# Side-chain edits in a minibinder against a Chloroflexota NUDIX hydrolase

An aspartate on a β-strand of the target, a NUDIX hydrolase from a Chloroflexota bacterium, faces neighbouring arginines of the starting design, an 85-residue minibinder with three helices. All structures and effects on binding described here are computed, not measured.

Target sequence: MRDQNDHADHQIAAFLQQTKQGVSMAAKILSLDAAKLVRAAGGVIIRPGRGGDRVAVIHRPRYDDWTFPKGKLAADETLETAALREVEEETGFRCRLLRPLGCTAYVDRRGRDKVACYWVMEPIEGRFRISDEVDELRWIPVVDALELLTHPHDRALLHSLELQAS

Starting binder sequence: SVEAILEGFKRVGKREVAPYHEAYRATTDAQTRFDIVAQGVAIRRVYVDGFLEYLKARGLEPTPDMTKESLNRELTAALLNFNAQ

A model of the two together, with the target as the first chain:
């Protein structure tokens, strides 16, 4: 049975190639069904602090999680505009875009694929205000944020941030 | 074995999303990255659904490690070079 893995690999590859042909036809039909993709944008706000730069992380009481601010694009809204708008709505800070950071992807509870793209941001003005959606914001060093953030995709964004700063 | 089938899925699936990962790394433009990721997500969705149908067509019961969520996480990590855990 030493060739069991090779046999399984060939069977799987053949079945997936058959499915890939079906995808090509489905992709033609799915161009009409792009509404199933959830498009979002957000930001990692950075400001100077004692001992180095700090990032803003927010707590959402509905989910009891710690994350970065983000939200869905409105109709005809650019990613940049959505990122700035959602960050201000969720944190109270009006920000300036510094640079693109990267994207995340996952499947929501309704089975829809979500793609969210983020910017590194700098606060211009404002202060944190509690809302129904967000009840706490912390300015913390990146290493502490890695421990506090609830979701792996948010932690991955911080790794991208560290690579860019080096 | 079922374990070998899972490992084959991971290898084939990672190979199929690899071009999108390379395209993603080649640019920093946010809209271009969004478009690349959206296309890669569509491919991932098809391969995960296809694998689950493969198991069903063969009368194989998935293990607890073969949930739709787990398989999606695996290929999303390959697409974006994230550590999914």
């Amino acid at each position: 049975m030493r060739d069991q893995n090779d046999h399984a690999d060939h069977q799987i590859a053949a079945f997936l190639q058959q499915t890939k042909q079906g995808v090509s036809m489905a992709a033609k039909i799915l161009s009409l069904d792009a509404a199933k993709l959830v498009r979002a944008a957000g930001g990692v706000i950075i400001r100077p602090g004692r001992g180095g730069d700090r990032v803003a992380v927010i707590h959402r009481p509905r989910y009891d999680d710690w994350t970065f601010p983000k939200g869905k694009l409105a109709a005809d809204e650019t990613l940049e505009t959505a990122a700035l708008r959602e960050v201000e709505e969720e944190t109270g800070f009006r920000c300036r875009l510094l640079r693109p950071l990267g994207c995340t992807a996952y499947v929501d509870r309704r089975g829809r694929d979500k793609v969210a793209c983020y910017w590194v941001m700098e606060p211009i003005e404002g202060r944190f205000r509690i809302s129904d959606e967000v009840d706490e914001l912390r300015w913390i060093p990146v290493v502490d944020a890695l421990e506090l953030l609830t979701h792996p995709h948010d932690r991955a964004l911080l790794h991208s941030l560290e690579l860019q700063a080096s | 074995s079922v374990e070998a089938i899972l490992e084959g899925f991971k290898r084939v699936g990672k190979r199929e999303v690899a071009p999108y990962h390379e395209a993603y790394r080649a640019t920093t433009d946010a809209q271009t990255r969004f478009d690349i990721v959206a296309q890669g997500v569509a491919i991932r969705r098809v391969y995960v659904d296809g694998f689950l149908e493969y198991l069903k067509a063969r009368g194989l019961e998935p293990t607890p490690d073969m949930t739709k969520e787990s398989l999606n996480r695996e290929l999303t990590a390959a697409l974006l070079n994230f550590n999914a855990q």

That aspartate is target Asp113, and its partners are Arg44 and Arg45 of binder helix 2. The same helix places Phe34 against target Leu37, Arg39, Leu79, Val115 and Cys117. Binder helix 1 lies along the target's N-terminal helix, while helix 3 meets the strand bearing target Thr104 and Ala105. Each design is made from, and compared with, the current lead, initially the starting binder. Edits always refer to binder residues.

## 1. Tyr54Phe/Ala84Leu

As a result of Tyr54Phe/Ala84Leu, predicted affinity is neither appreciably gained nor lost. In helix 2, Tyr54 rests against target Gln11, Ile12 and Phe15; phenylalanine keeps Gln11 and Phe15 but loses Ile12. Position 84, in the C-terminal tail, makes no lasting contact with either side chain. The tyrosine hydroxyl appears dispensable, although it is not tested alone. Neither edit is kept.

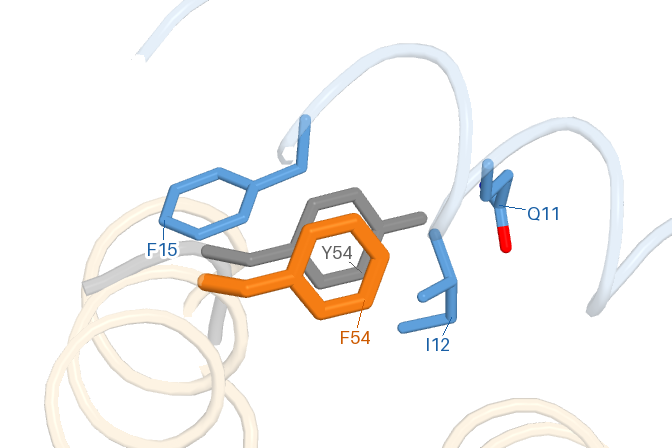
Tyr54Phe beside target Gln11, Ile12 and Phe15, with the old side chain in gray, the new one in orange and target residues in blue. Dashes in these pictures mark polar contacts in a single prediction; some don't hold up in repeat predictions, and the text doesn't count them.

## 2. Asp35Asn

Variant Asp35Asn is predicted to be affinity-preserving. Neither the acid nor the amide at this helix 2 position engages the target steadily, which may explain why removing the charge matters little. Binder Leu80 picks up a contact with target Ala105, to no evident benefit. The current lead stands.

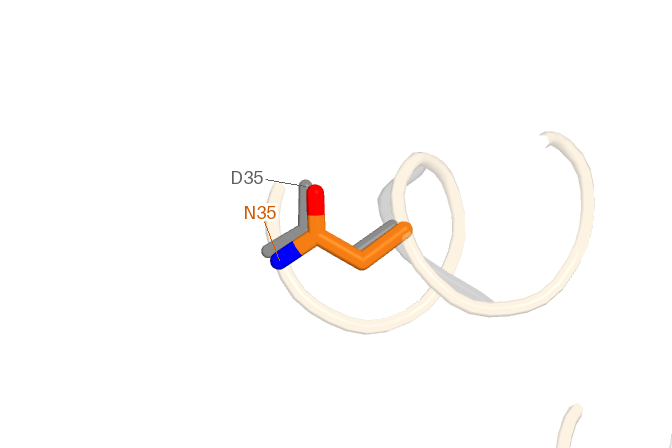
Asp35Asn, with no target residue near enough to be drawn.

## 3. Leu80Tyr

With Leu80Tyr, predicted affinity improves over the current lead. Leu80 of helix 3 sits against target Thr104, whereas tyrosine only grazes Ala105, and the binder shifts on the target. Binder Phe9 now meets target Ile12 and Leu16, and binder Arg11 hydrogen-bonds to target Asn5. Meanwhile, binder Val12, Tyr24 and Thr76 lose their packing against target Leu16, Cys103 and Ala105, respectively. The gain may owe more to the reseating of helix 1 than to the tyrosine's own contact. This design becomes the current lead.

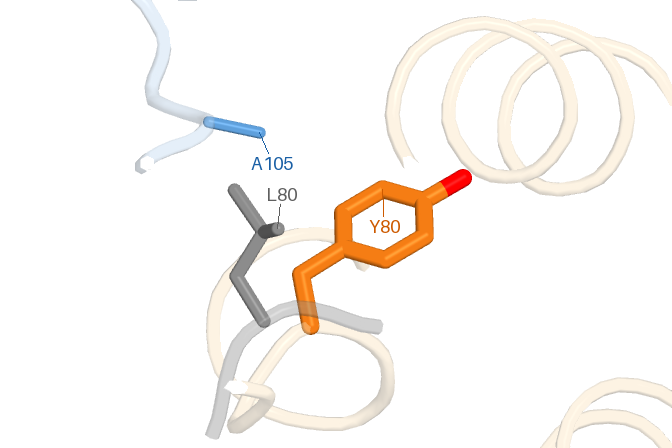
Leu80Tyr near target Ala105, with the old binder superposed on the new pose.

## 4. Ala42Glu/Leu79Phe

The Ala42Glu/Leu79Phe variant is predicted to be a stronger binder than the current lead. In helix 2, Ala42 brushes target Leu32, and its replacement brings a negative charge near target Asp33, normally an unfavourable pairing. Binder position 79, in helix 3, has no persistent target contact before or after. Binder Val41 gains packing against target Leu37, but the edited residues' own contacts do not explain the improvement, and neither edit can be credited alone. Both are carried forward.

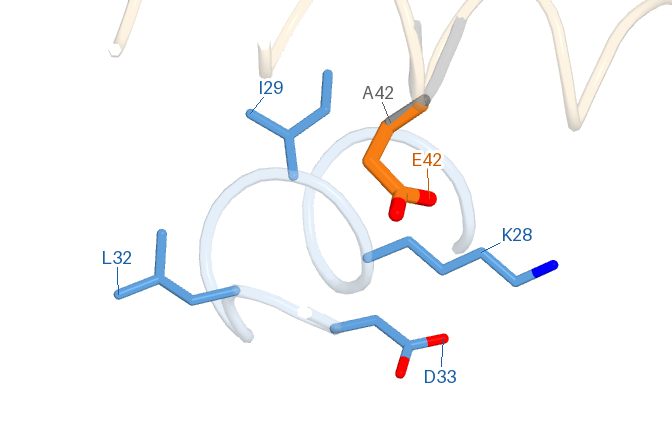
Ala42Glu with target Lys28, Ile29, Leu32 and Asp33.

## 5. Arg73Ala

In the Arg73Ala variant, the binder's modelled hold on the target is weaker. From helix 3, Arg73 lies against target Val107 and hydrogen-bonds to the backbone of Val107 and Asp108. Alanine retains only a faint contact with Val107, probably because it lacks both the reach and the donor groups. Arg73 stays.

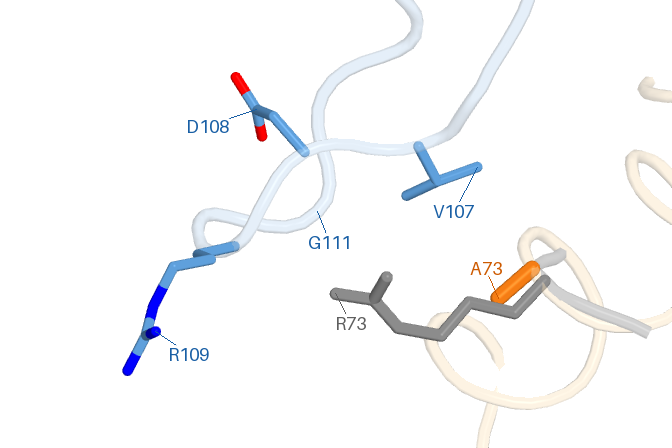
Arg73Ala beside target Val107, Asp108, Arg109 and Gly111.

## 6. Arg73Glu

As a result of Arg73Glu, predicted affinity is lost relative to the current lead. Glutamate is long enough to keep the packing against target Val107, but its carboxylate cannot donate hydrogen bonds to backbone carbonyls. Together with the alanine variant, this suggests that arginine's polar tip matters and that packing alone is insufficient. The edit is dropped.

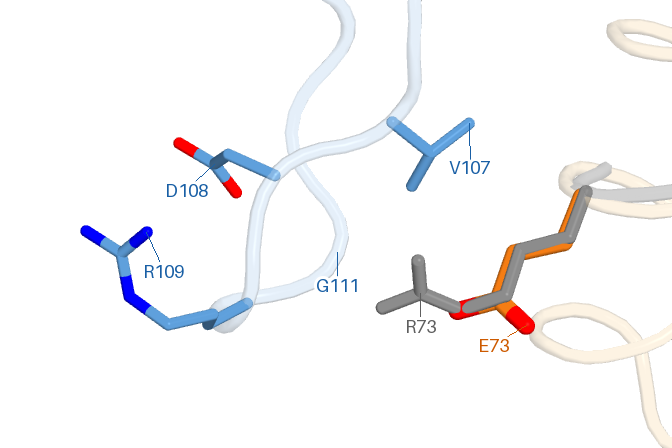
Arg73Glu with target Val107, Asp108, Arg109 and Gly111.

## 7. Glu69Ala

Variant Glu69Ala is predicted to be affinity-lowering. Glu69 makes only glancing contact with target Gly111, and alanine makes none that persists. Binder Arg73, one turn along helix 3, also loses its hydrogen bond to the target Val107 backbone. The glutamate may therefore help position the arginine, and it is retained.

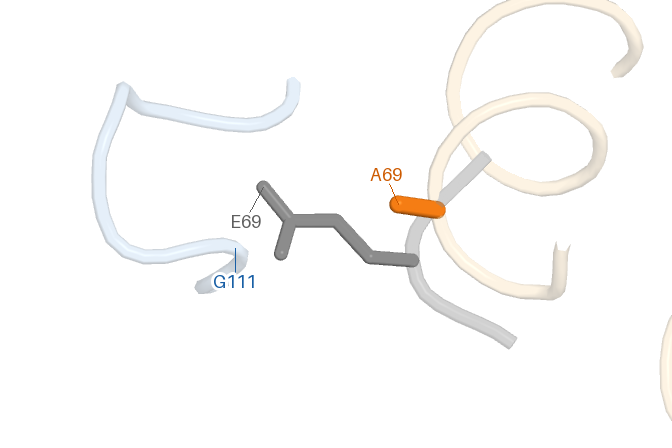
Glu69Ala near target Gly111.

## 8. Asn72Phe

With Asn72Phe, predicted affinity is greatly diminished versus the current lead. Asn72, in helix 3, skims target Val107, and phenylalanine makes fuller contact with it. However, binder Val41 parts from target Leu37, and binder Arg45 loses its hydrogen bond to the target Lys36 backbone. The bulky ring seems to gain local packing at the expense of helix 2. The edit is not kept.

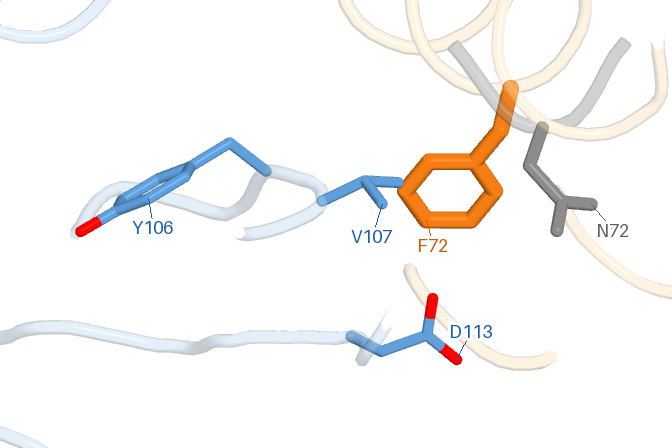
Asn72Phe among target Tyr106, Val107 and Asp113.

## 9. Arg45Ile

The Arg45Ile variant is predicted to be a much weaker binder than the current lead. Arg45 of helix 2 lies against target Asp113, forms a salt bridge with it and hydrogen-bonds to the target Lys36 backbone. Isoleucine gives up all of this for a slight touch on target Leu32. A short, branched hydrocarbon appears poorly suited to this polar site, and Arg45 stays.

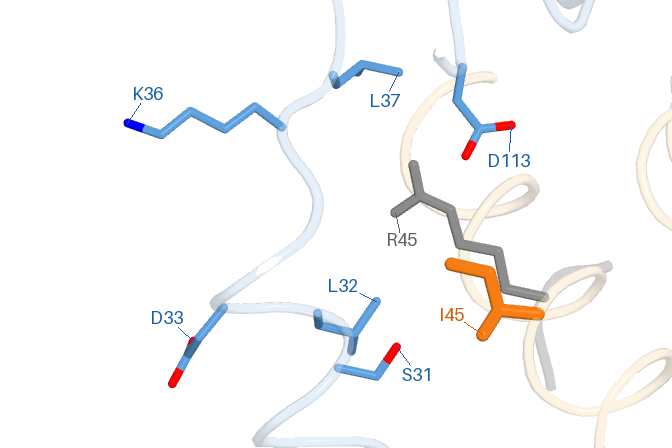
Arg45Ile with target Leu32, Asp33, Lys36, Leu37 and Asp113.

## 10. Arg45Met

In the Arg45Met variant, the binder's predicted hold is weaker. Methionine still lies against target Asp113 but supplies neither the salt bridge nor the hydrogen bond to target Lys36. The loss is smaller than with isoleucine, suggesting that a long, flexible chain does part of the job and arginine's charged tip does the rest. The current lead is unchanged.

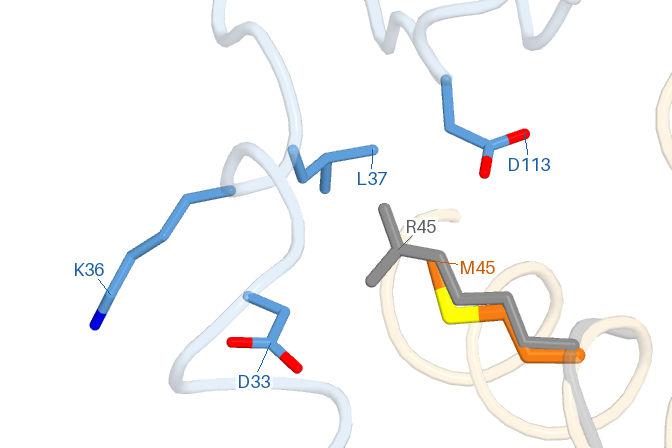
Arg45Met with target Asp33, Lys36, Leu37 and Asp113.

## 11. Asn83Lys

Asn83Lys brings neither a clear gain nor a clear loss of predicted affinity. In the binder's tail, Asn83 hydrogen-bonds to target Ser160 and the Cys103 backbone, and rests against Ala156. Lysine only brushes Ala156 and Ser160. The contacts do not explain this tolerance, though bonds made by a flexible terminus may be worth little. Asn83 is retained.

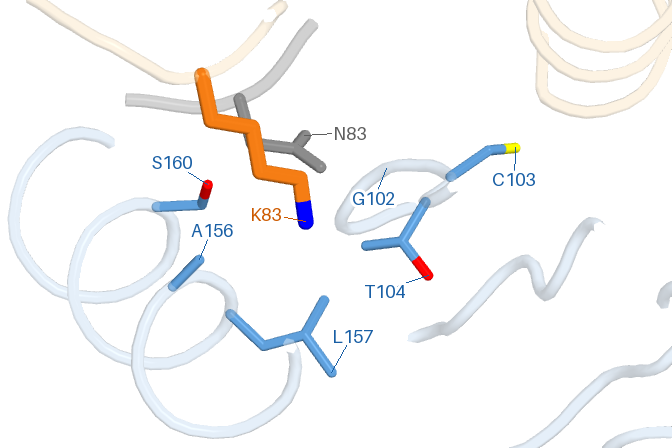
Asn83Lys near target Cys103, Ala156, Leu157 and Ser160.

## 12. Glu53Pro

Variant Glu53Pro is predicted to be strongly affinity-lowering. Glu53 lies against target Phe15, whereas the proline variant cannot be placed reliably on the target, so its contacts are unknown. Proline lacks the backbone NH needed for helical hydrogen bonding and probably distorts helix 2. The result thus says little about the need for glutamate itself. The edit is dropped.

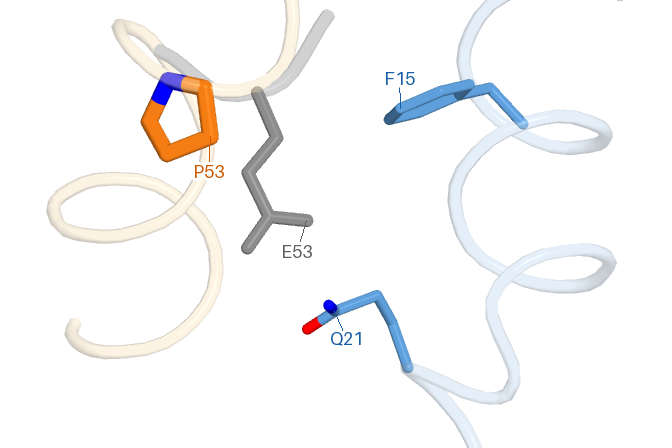
Glu53Pro near target Phe15 and Gln21, with the variant superposed on the earlier design's pose.

## 13. Val41Trp

With Val41Trp, predicted affinity falls far below that of the current lead. Val41 of helix 2 fits against target Leu37 and Asp113. Tryptophan instead meets target Ala105 and Tyr106, and the binder moves. Binder Arg45 loses its hydrogen bond to target Lys36, and binder Arg73 loses both packing and hydrogen bonding with target Val107. The indole is probably too large for valine's space, and Val41 stays.

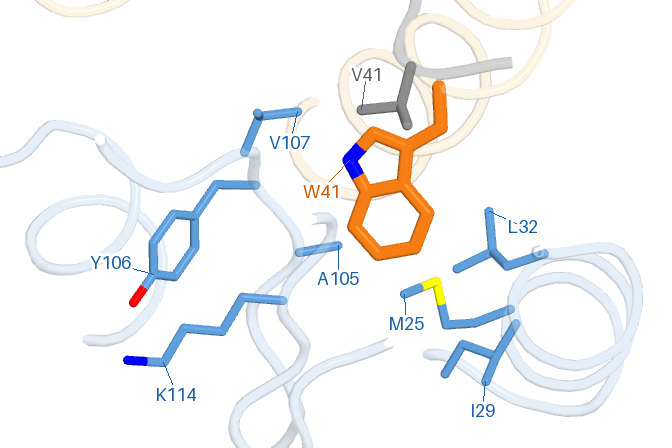
Val41Trp near target Ala105, Tyr106 and Val107, with the old binder superposed on the new pose.

## 14. Phe34Gln

The Phe34Gln variant is expected to bind much more weakly than the current lead. Like phenylalanine, glutamine at this helix 2 position contacts target Arg39, Leu79, Val115 and Cys117, and it adds hydrogen bonds to Arg39 and the backbone of Ala40 and Val115. Elsewhere, binder Asp35 pairs with target Arg39 and binder Tyr24 regains target Cys103, while binder Asn83 leaves target Ala156. The added polar contacts apparently cannot repay the loss of an aromatic ring from a largely hydrophobic pocket. Phe34 is retained.

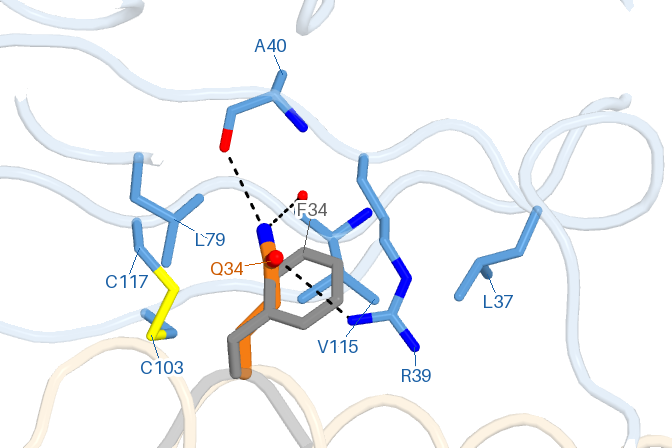
Phe34Gln among target Arg39, Ala40, Leu79, Val115 and Cys117.

## 15. Arg11Gly

In the Arg11Gly variant, the binder's predicted hold is far weaker. Arg11 of helix 1 lies along target Asn5 and Asp9, hydrogen-bonding to the first and forming a salt bridge with the second. With glycine, the binder's placement is too uncertain to assign contacts. Glycine both removes the side chain and tends to loosen helices, and either effect could contribute. The edit is not kept.

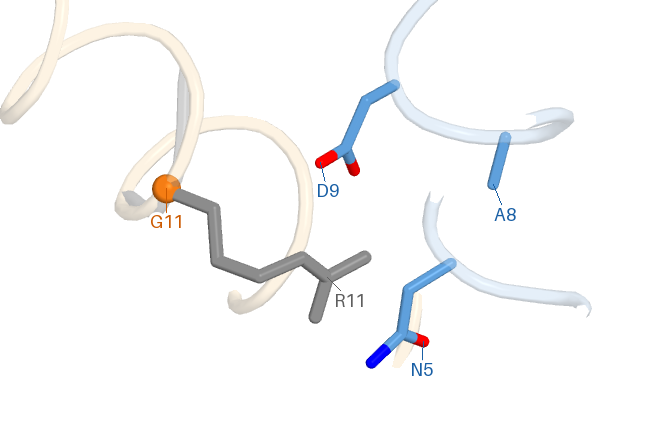
Arg11Gly near target Asn5, Ala8 and Asp9, with the variant superposed on the earlier design's pose.

## 16. Phe9Ile/Glu42Ala

As a result of Phe9Ile/Glu42Ala, predicted affinity changes little. Phe9 of helix 1 spans target Ile12 and Leu16, while isoleucine reaches only Ile12. Restoring Ala42 removes the like-charge pairing with target Asp33 and leaves no stable contact there. Binder Ala57 and Gln85 gain contacts with target Phe15 and Leu163, respectively. The edits may offset each other, or both may be minor. Neither is carried forward.

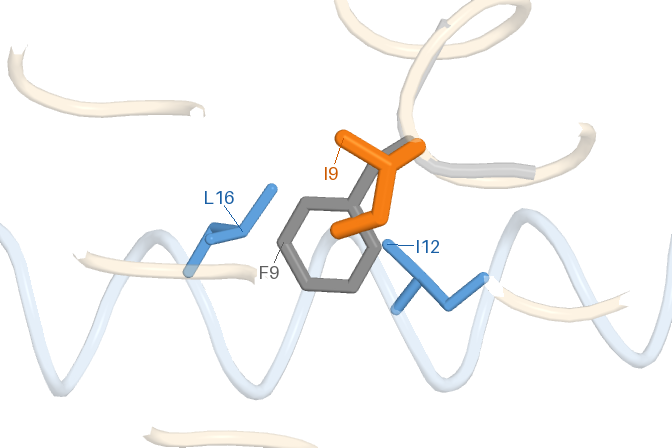
Phe9Ile beside target Ile12 and Leu16.

## 17. Tyr80Leu

Variant Tyr80Leu is predicted to be affinity-enhancing. In the current lead, Tyr80 of helix 3 rests against target Ala105, and leucine does the same, so the contacts do not explain the gain. This edit reverses design 3, but Glu42 and Phe79 are now present. The preferred side chain at position 80 may therefore depend on its neighbours and on the pose. This design becomes the current lead.

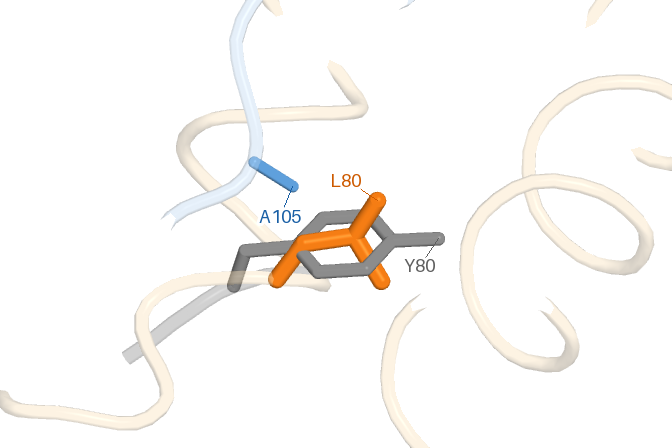
Tyr80Leu beside target Ala105.

## 18. Asn72Gln

With Asn72Gln, predicted affinity remains about that of the current lead. Glutamine keeps asparagine's light contact with target Val107 and also brushes Gly111. Set beside Asn72Phe, this suggests that the helix 3 position accepts a slightly longer amide far more readily than an aromatic ring. Asn72 is retained.

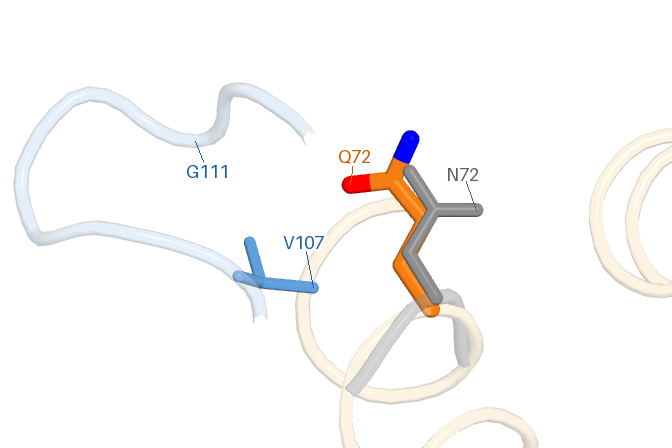
Asn72Gln near target Val107 and Gly111.

## The final binder and what the predictions favor

Design 17 is the best overall. It differs from the start only by Ala42Glu/Leu79Phe, yet it is predicted to bind far more strongly, with a confidently modelled interface. Neither edited residue makes a steady target contact in this model, so their effect may be indirect.

Final binder sequence: SVEAILEGFKRVGKREVAPYHEAYRATTDAQTRFDIVAQGVEIRRVYVDGFLEYLKARGLEPTPDMTKESLNRELTAAFLNFNAQ

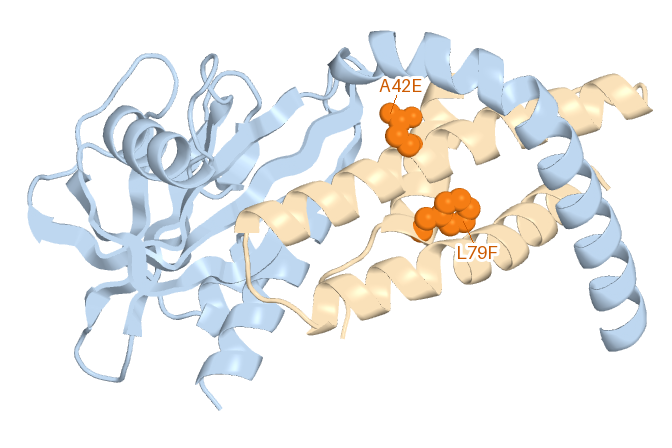
The final complex, with the target in pale blue, the binder in pale orange and side chains that differ from the start as orange spheres.

The predictions favor a hydrophobic anchor supported by arginines. Binder position 34 is best served by phenylalanine, in the pocket formed by target Arg39, Leu79, Val115 and Cys117. Position 41 suits a compact nonpolar side chain beside target Leu37. Arginine is favored at position 45 for target Asp113, at position 11 for target Asn5 and Asp9, and at position 73 for the backbone of target Val107 and Asp108, with binder Glu69 as a likely support.

Binder Phe9, Val12, Tyr47 and Tyr54 cover the target's nonpolar Ile12, Phe15 and Leu16, although this patch appears to tolerate conservative edits. Leucine is preferred to tyrosine at binder position 80 in the final background, and positions 35 and 83 accept the polar replacements tried.

The predictions disfavor large aromatics at binder positions 41 and 72, a polar amide at 34, proline at 53, glycine at 11, and loss of arginine's hydrogen-bonding tip at 45 or 73. Against this target, they give little reward to a new contact that costs hydrophobic burial or dislodges the arginines.